Student: A tryptophan on one of the target's strands meets two loops of this nanobody. The target is a DUF402 domain-containing protein from Actinomycetes, possibly just one domain of it.

Target sequence: MTRWFRTYWDEEDIWFYFEVDADGWVNRQVELRGPDGIPIVAASLTEWQQAQAAGRLSQYEATYGLTAESPVQEWDGYEPHALTAAEFEDVWNRARRHLRSNH

Starting nanobody: QVQLQESGGGVVGPGGSLRLACAFSGRTFIIKAMAWFRQTPGEERDFVAAIRLGDGSTSYGDFVEGRFTITRDNAKNTVNLQMNFLKPEDTADYYCAASREVRVSSPGLYWGQGTQVTVSS

The predicted pose of the binder on its target:
Amino acid sequence: MTRWFRTYWDEEDIWFYFEVDADGWVNRQVELRGPDGIPIVAASLTEWQQAQAAGRLSQYEATYGLTAESPVQEWDGYEPHALTAAEFEDVWNRARRHLRSNH
Amino acid sequence: QVQLQESGGGVVGPGGSLRLACAFSGRTFIIKAMAWFRQTPGEERDFVAAIRLGDGSTSYGDFVEGRFTITRDNAKNTVNLQMNFLKPEDTADYYCAASREVRVSSPGLYWGQGTQVTVSS
Repeated sequence: MTRWFRTYWDEEDIWFYFEVDADGWVNRQVELRGPDGIPIVAASLTEWQQAQAAGRLSQYEATYGLTAESPVQEWDGYEPHALTAAEFEDVWNRARRHLRSNH
Repeated sequence: QVQLQESGGGVVGPGGSLRLACAFSGRTFIIKAMAWFRQTPGEERDFVAAIRLGDGSTSYGDFVEGRFTITRDNAKNTVNLQMNFLKPEDTADYYCAASREVRVSSPGLYWGQGTQVTVSS
């Protein structure tokens, strides 16, 4: 079952938002930095794979970043805060609009 | 916090091979790339190799000249450095580093404790 949560990284003042599949892998990821919550990452594993296959991976990553490359069950040292699907989708859509307009 | 543990260092004769390993743990979701550096006493750290975790792409320091290979075991949060055709000049402390960014550059690195590689007769 797909689940959603966020966790805070205090050293860099970044909120991480994760959409995670049943196997613990991140499908979509958003990172917001600072008190104004400026998006710096909004990446989808599916889009990443499509960009790789199309030879446009560097452009994709420069615009949207990367998802985590390890399953959640291997993580430690974080506090997850559960989200609804709707809460995640709202953050995703705002972050994607912001990053798409970034030069 | 991210924690790194190197292993596999040792003493080998010229032309020999060693395989270094680095296990990384903790807040691994913040890491985008892993790298190896080396250092001799009194000198700056030299870049050896890096691997991007997302696509597996690699880069190497000029002195490597095809002798070393960095790989990742996706299932184990482990990065390896296969070192072949070792020369006395390769003698150094080898450090695993984890990068929050896809480009490996200081100061955004987390460092391991190091493992000694000695190439001598």

What surrounds that tryptophan?

Tutor: It is Trp9, part of an aromatic patch with Phe16, Phe18, Trp75 and Tyr78, flanked by acidic residues. All structures and binding verdicts here come from prediction, not measurement. Numbering is sequential along each chain, not an antibody scheme. Each step modifies the running best, initially the starting nanobody, and is compared with it.

Student: What does Arg52Ala in CDR2 do?

Tutor: It is predicted to destabilize the complex. Arginine forms a salt bridge with the target's Glu61, which alanine cannot supply. The variant has no reliable pose, so that explanation is an inference.

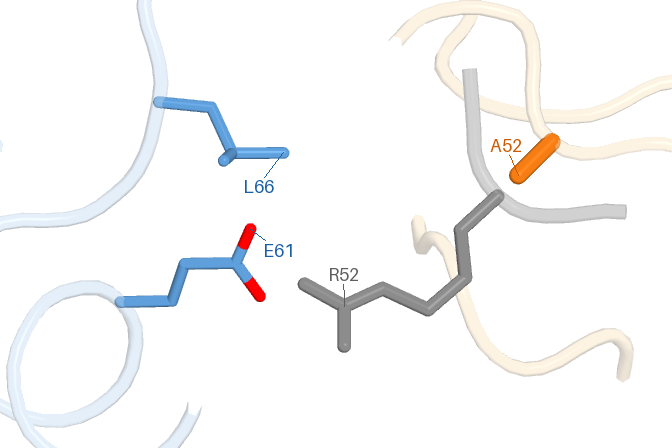
Arg52Ala near the target's Glu61 and Leu66, with the old side chain gray, the new one orange and target residues blue. The close-ups each come from a single predicted structure, whose polar contacts are dashed; the description keeps to bonds found in a majority of the models.

Student: And Gly26Ala in CDR1 with Tyr110Phe in CDR3?

Tutor: Predicted binding is reduced. Gly26 hydrogen-bonds through its backbone to the target's Asp76, and Tyr110 hydrogen-bonds to Glu11. Alanine restricts the backbone and phenylalanine lacks the hydroxyl, but the pose is uncertain and either could be responsible.

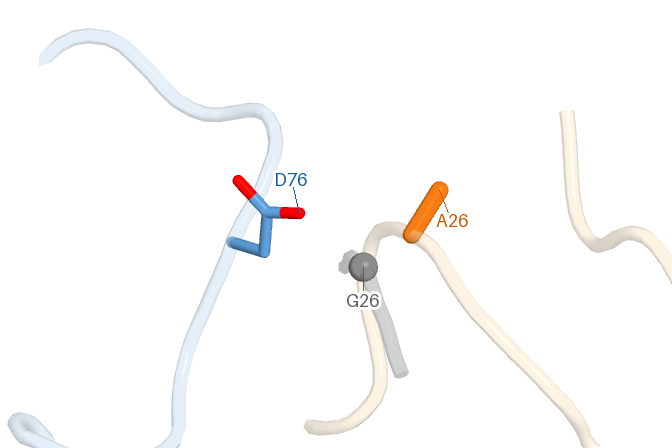
Gly26Ala beside the target's Asp76.

Student: How about Lys32Leu in CDR1?

Tutor: Predicted binding is essentially unchanged. Lysine pairs with the target's Glu31 and rests against Leu66, while leucine only grazes Leu66 and Glu69. That salt bridge seems dispensable here, but the starting design stays.

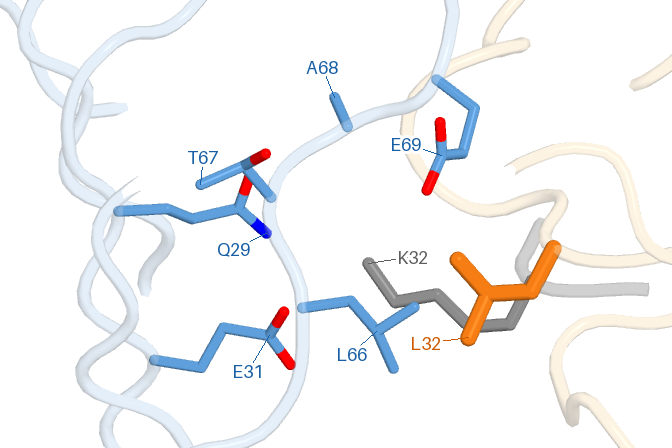
Lys32Leu near the target's Glu31, Leu66 and Glu69.

Student: What about Arg52Gln?

Tutor: It is far inferior by the score, and no dependable pose emerges. Glutamine is polar but neutral, so it cannot replace the salt bridge to the target's Glu61. Why it fares worse than alanine is unclear.

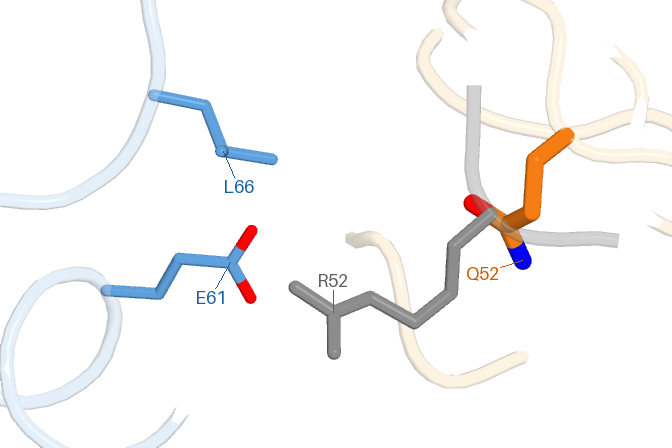
Arg52Gln near the target's Glu61 and Leu66.

Student: Next, Arg27Gln in CDR1 with Asp55Glu in CDR2?

Tutor: The pair is predicted to stabilize the complex and becomes the running best. Position 27 gives up contact with the target's Trp9 and a salt bridge to Asp10, keeps its hydrogen bond to Gly77, and adds a backbone bond to Asp76, where Gly26 loses one of its bonds. Glu55 still touches Trp48, leaves Leu57, and avoids aspartate's close approach to the like-charged Glu61. The binder's Gly54 also gains a backbone bond to Glu69. Neither substitution can be credited alone.

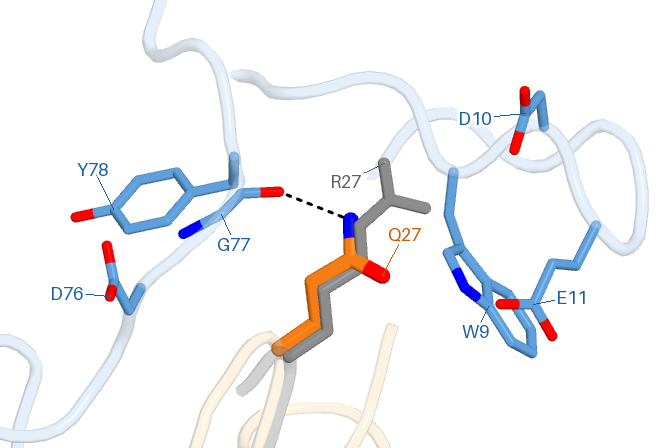
Arg27Gln among the target's Trp9, Asp10, Asp76 and Gly77.

Student: How does Phe29Met in CDR1 fare?

Tutor: Predicted binding is reduced. The phenyl ring nestles among the target's Thr7, Phe16, Phe18, Trp75 and Tyr78, whereas methionine reaches only Phe18 and Trp75. A slender, flexible chain probably fills this pocket less well.

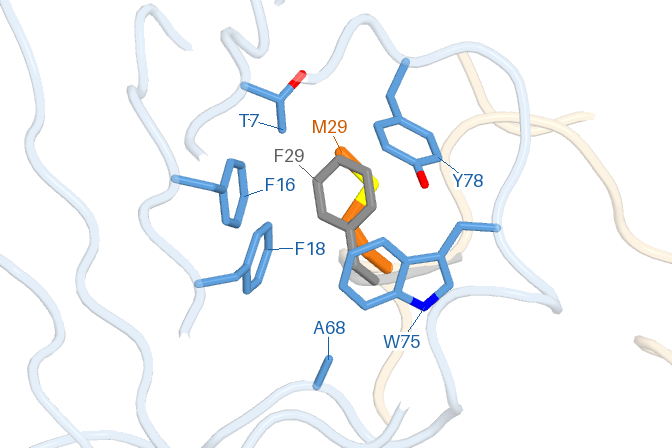
Phe29Met among the target's Thr7, Phe16, Phe18, Trp75 and Tyr78.

Student: And its neighbors, Thr28Tyr with Ile30Arg?

Tutor: Together they are predicted to destabilize the complex severely. Thr28 hydrogen-bonds to the target's Ser70, and Ile30 lies against Trp9 and Phe16. Added bulk and a charge on that hydrophobic surface could both hurt, though there is no trustworthy pose to inspect.

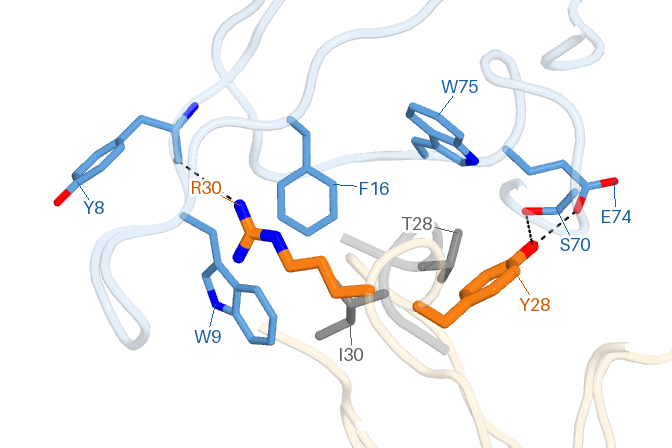
Thr28Tyr and Ile30Arg near the target's Trp9, Phe16 and Ser70.

Student: What does Thr28Tyr do alone?

Tutor: It is inferior by the score, though less so than the pair, suggesting that Ile30Arg adds harm. Tyrosine leans on the target's Ser70, Glu74 and Trp75, but this apparently does not repay the lost hydrogen bond to Ser70.

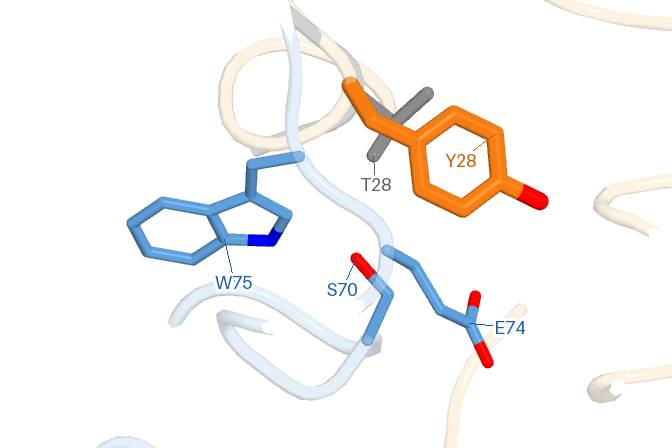
Thr28Tyr beside the target's Ser70, Glu74 and Trp75.

Student: What happens with Arg52Ser?

Tutor: Predicted binding is reduced. Serine makes no lasting contact in place of the bridge to the target's Glu61, and the binder's Gly54 and Glu55 lose their hold on Glu69 and Trp48. Alanine, glutamine and serine all lack arginine's reach and charge, the likely common cause.

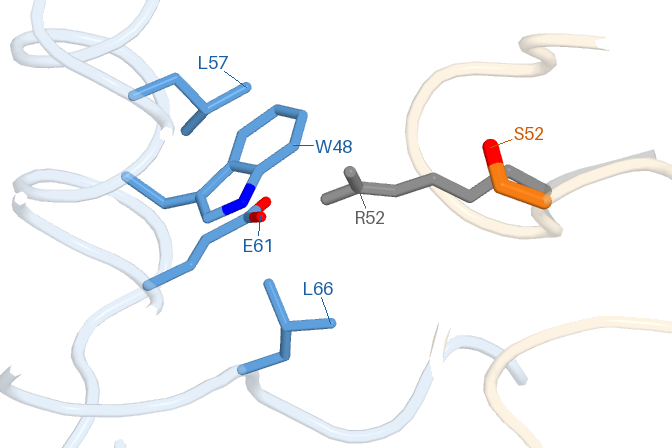
Arg52Ser near the target's Trp48, Leu57, Glu61 and Leu66.

Student: And Gly26Asp?

Tutor: This is predicted to destabilize the complex. A backbone bond to the target's Asp76 remains, but the new carboxylate sits near that residue's own and probably repels it. CDR1 rearranges its hydrogen bonds, losing the one to Ser70, and the binder's Arg52 loses its salt bridge.

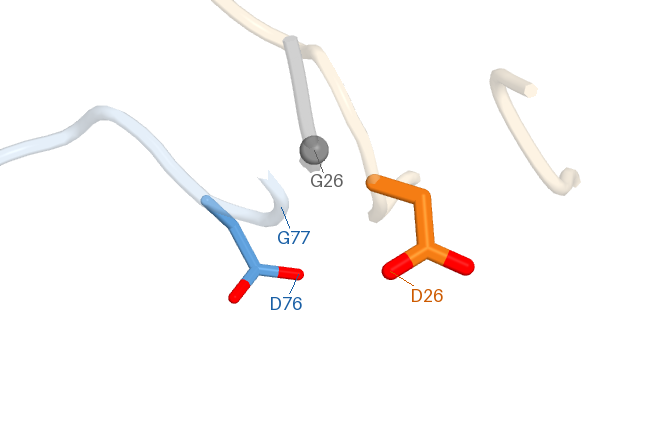
Gly26Asp beside the target's Asp76 and Gly77.

Student: How about Gln27Asn?

Tutor: Predicted binding is sharply reduced. Asparagine keeps the bond to the target's Gly77 but loses the backbone bond to Asp76, and the binder's Thr28 lets go of Ser70. The shorter side chain may shift the loop.

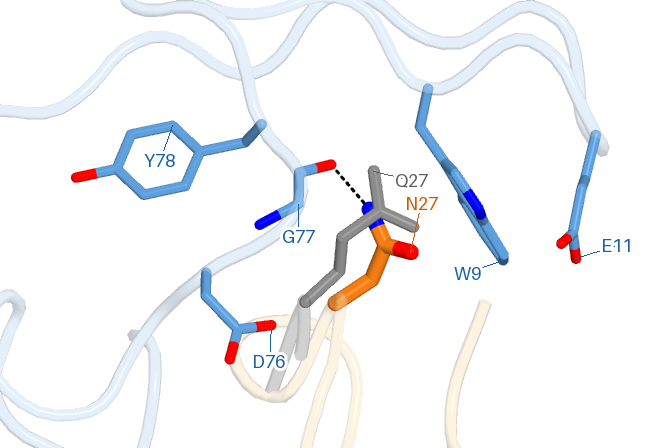
Gln27Asn near the target's Asp76, Gly77 and Tyr78.

Student: What of Gln27Arg with Gly54Ser in CDR2?

Tutor: The pair is far inferior by the score. Arginine recovers the target's Trp9 and Asp10 while holding Asp76 and Gly77. Ser54 touches Trp48 but loses glycine's backbone bond to Glu69. That casts suspicion on serine, although this step does not isolate it.

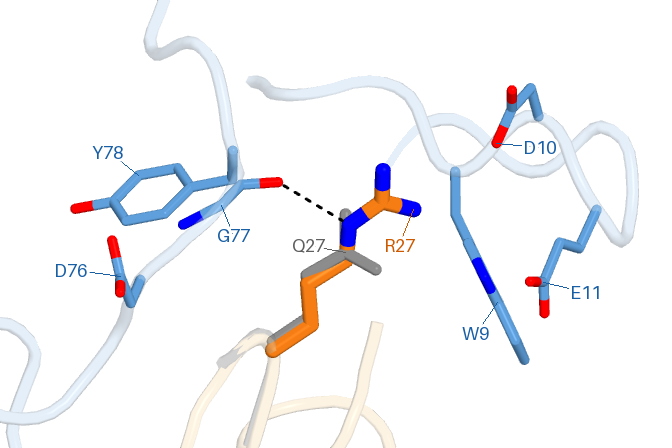
Gln27Arg among the target's Trp9, Asp10, Asp76 and Gly77.

Student: And Leu53Tyr in CDR2?

Tutor: Predicted binding is improved, and this becomes the running best. Both residues lie against the target's Glu69, where a ring may offer a broader surface. Other contacts shift too: the binder's Glu55 trades Trp48 for Leu57 and a backbone bond to Glu61, Lys32 pairs with Glu31, and Arg72 loses a hydrogen bond to Glu69. The gain may therefore come from how the whole binder settles.

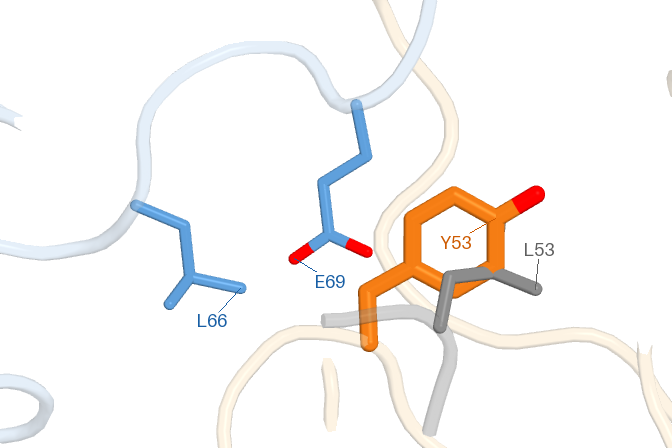
Leu53Tyr near the target's Leu66 and Glu69, with the old binder laid onto the new pose.

Student: What does Arg100Asn in CDR3 do?

Tutor: It is superior by the score and is carried forward. Arginine touches the target's Trp9 and pairs with Glu31, but also sits near the positive Arg33. Asparagine keeps the Trp9 contact, and the binder's Tyr110 gains a hydrogen bond to that tryptophan. This bond and relief from repulsion plausibly outweigh the lost salt bridge.

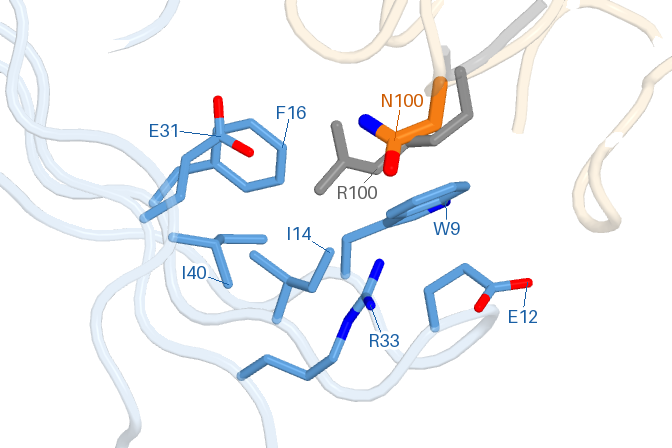
Arg100Asn near the target's Trp9, Glu31 and Arg33.

Student: How about Thr28Asn with Phe29Leu?

Tutor: They are predicted to destabilize the complex greatly, leaving the pose unresolved. The binder gives up both the hydroxyl facing the target's Ser70 and the ring in the aromatic pocket, and their separate costs are unknown.

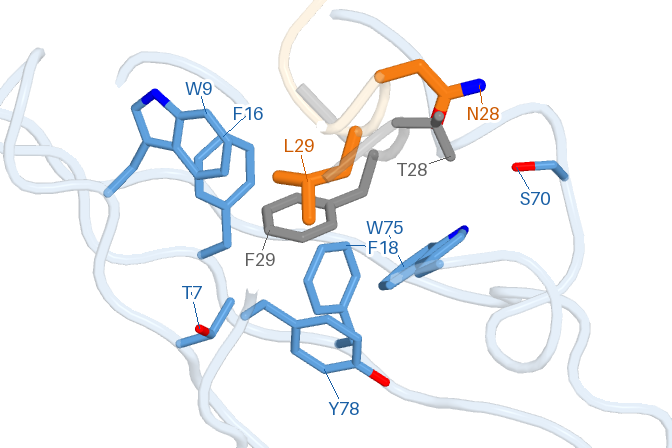
Thr28Asn and Phe29Leu near the target's Phe16, Phe18, Ser70 and Trp75.

Student: And Tyr53Lys with Tyr110His?

Tutor: Predicted binding is much reduced. Despite its opposite charge, lysine only brushes the target's Glu69, where tyrosine sits snugly. Histidine still touches Trp9 and Glu11, but its hydrogen bond goes to Glu11 instead of Trp9. CDR1 also loses bonds to Asp76 and Ser70, which may account for much of the drop.

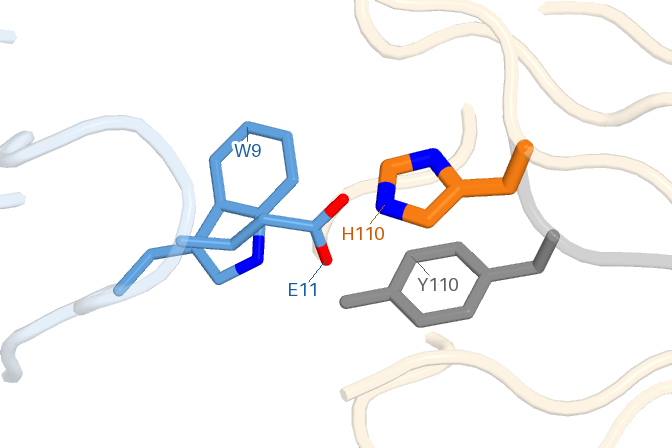
Tyr110His beside the target's Trp9 and Glu11.

Student: What about Thr28Ser with Phe29Tyr?

Tutor: Predicted binding is about the same, so the running best stays. Serine preserves the bond to the target's Ser70, and tyrosine meets the same pocket residues as phenylalanine, although the binder's Tyr110 loses its bond to Trp9. Keeping a small hydroxyl residue and a ring seems sufficient.

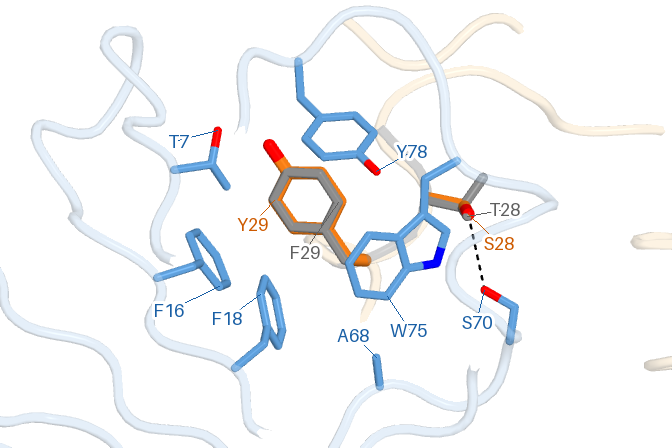
Thr28Ser and Phe29Tyr near the target's Phe16, Phe18, Ser70 and Trp75.

Student: Which design is best overall?

Tutor: The one carrying Arg27Gln, Leu53Tyr, Asp55Glu and Arg100Asn. Its predicted binding is greatly improved over the start, and its interface is modelled with confidence.

Final nanobody: QVQLQESGGGVVGPGGSLRLACAFSGQTFIIKAMAWFRQTPGEERDFVAAIRYGEGSTSYGDFVEGRFTITRDNAKNTVNLQMNFLKPEDTADYYCAASNEVRVSSPGLYWGQGTQVTVSS

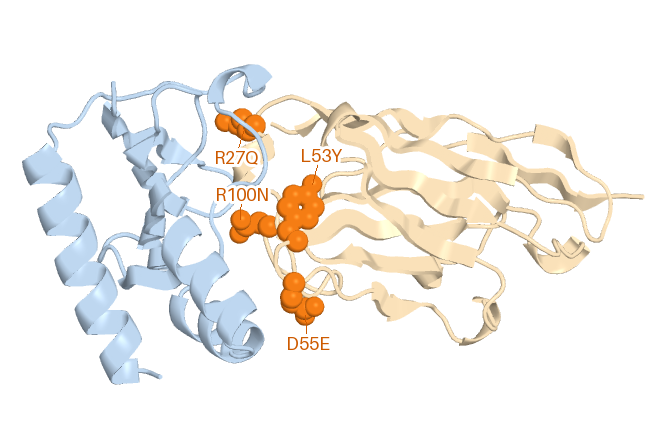
The whole final complex, with the target pale blue, the binder pale orange and side chains that differ from the start as orange spheres.

Student: So what does this target want from a binder?

Tutor: In CDR1, the predictions favor an aromatic ring at 29 for the target's pocket, a small hydroxyl residue at 28 for Ser70, and hydrophobic Ile30 against Trp9 and Phe16. Gly26 and Gln27 hold the Asp76 and Gly77 loop. In CDR2 they favor Arg52 for Glu61, with Tyr53 and Gly54 against Glu69, while Glu55 has support only alongside Gln27. In CDR3 they favor neutral Asn100 and Tyr110 around Trp9.

They disfavor an acid at 26, asparagine at 27, tyrosine at 28, a nonaromatic residue at 29, and a neutral one at 52. Salt bridges need judging individually: the one to the target's Glu61 appears important, while those to Asp10 and Glu31 can each be given up in designs predicted to bind as well or better.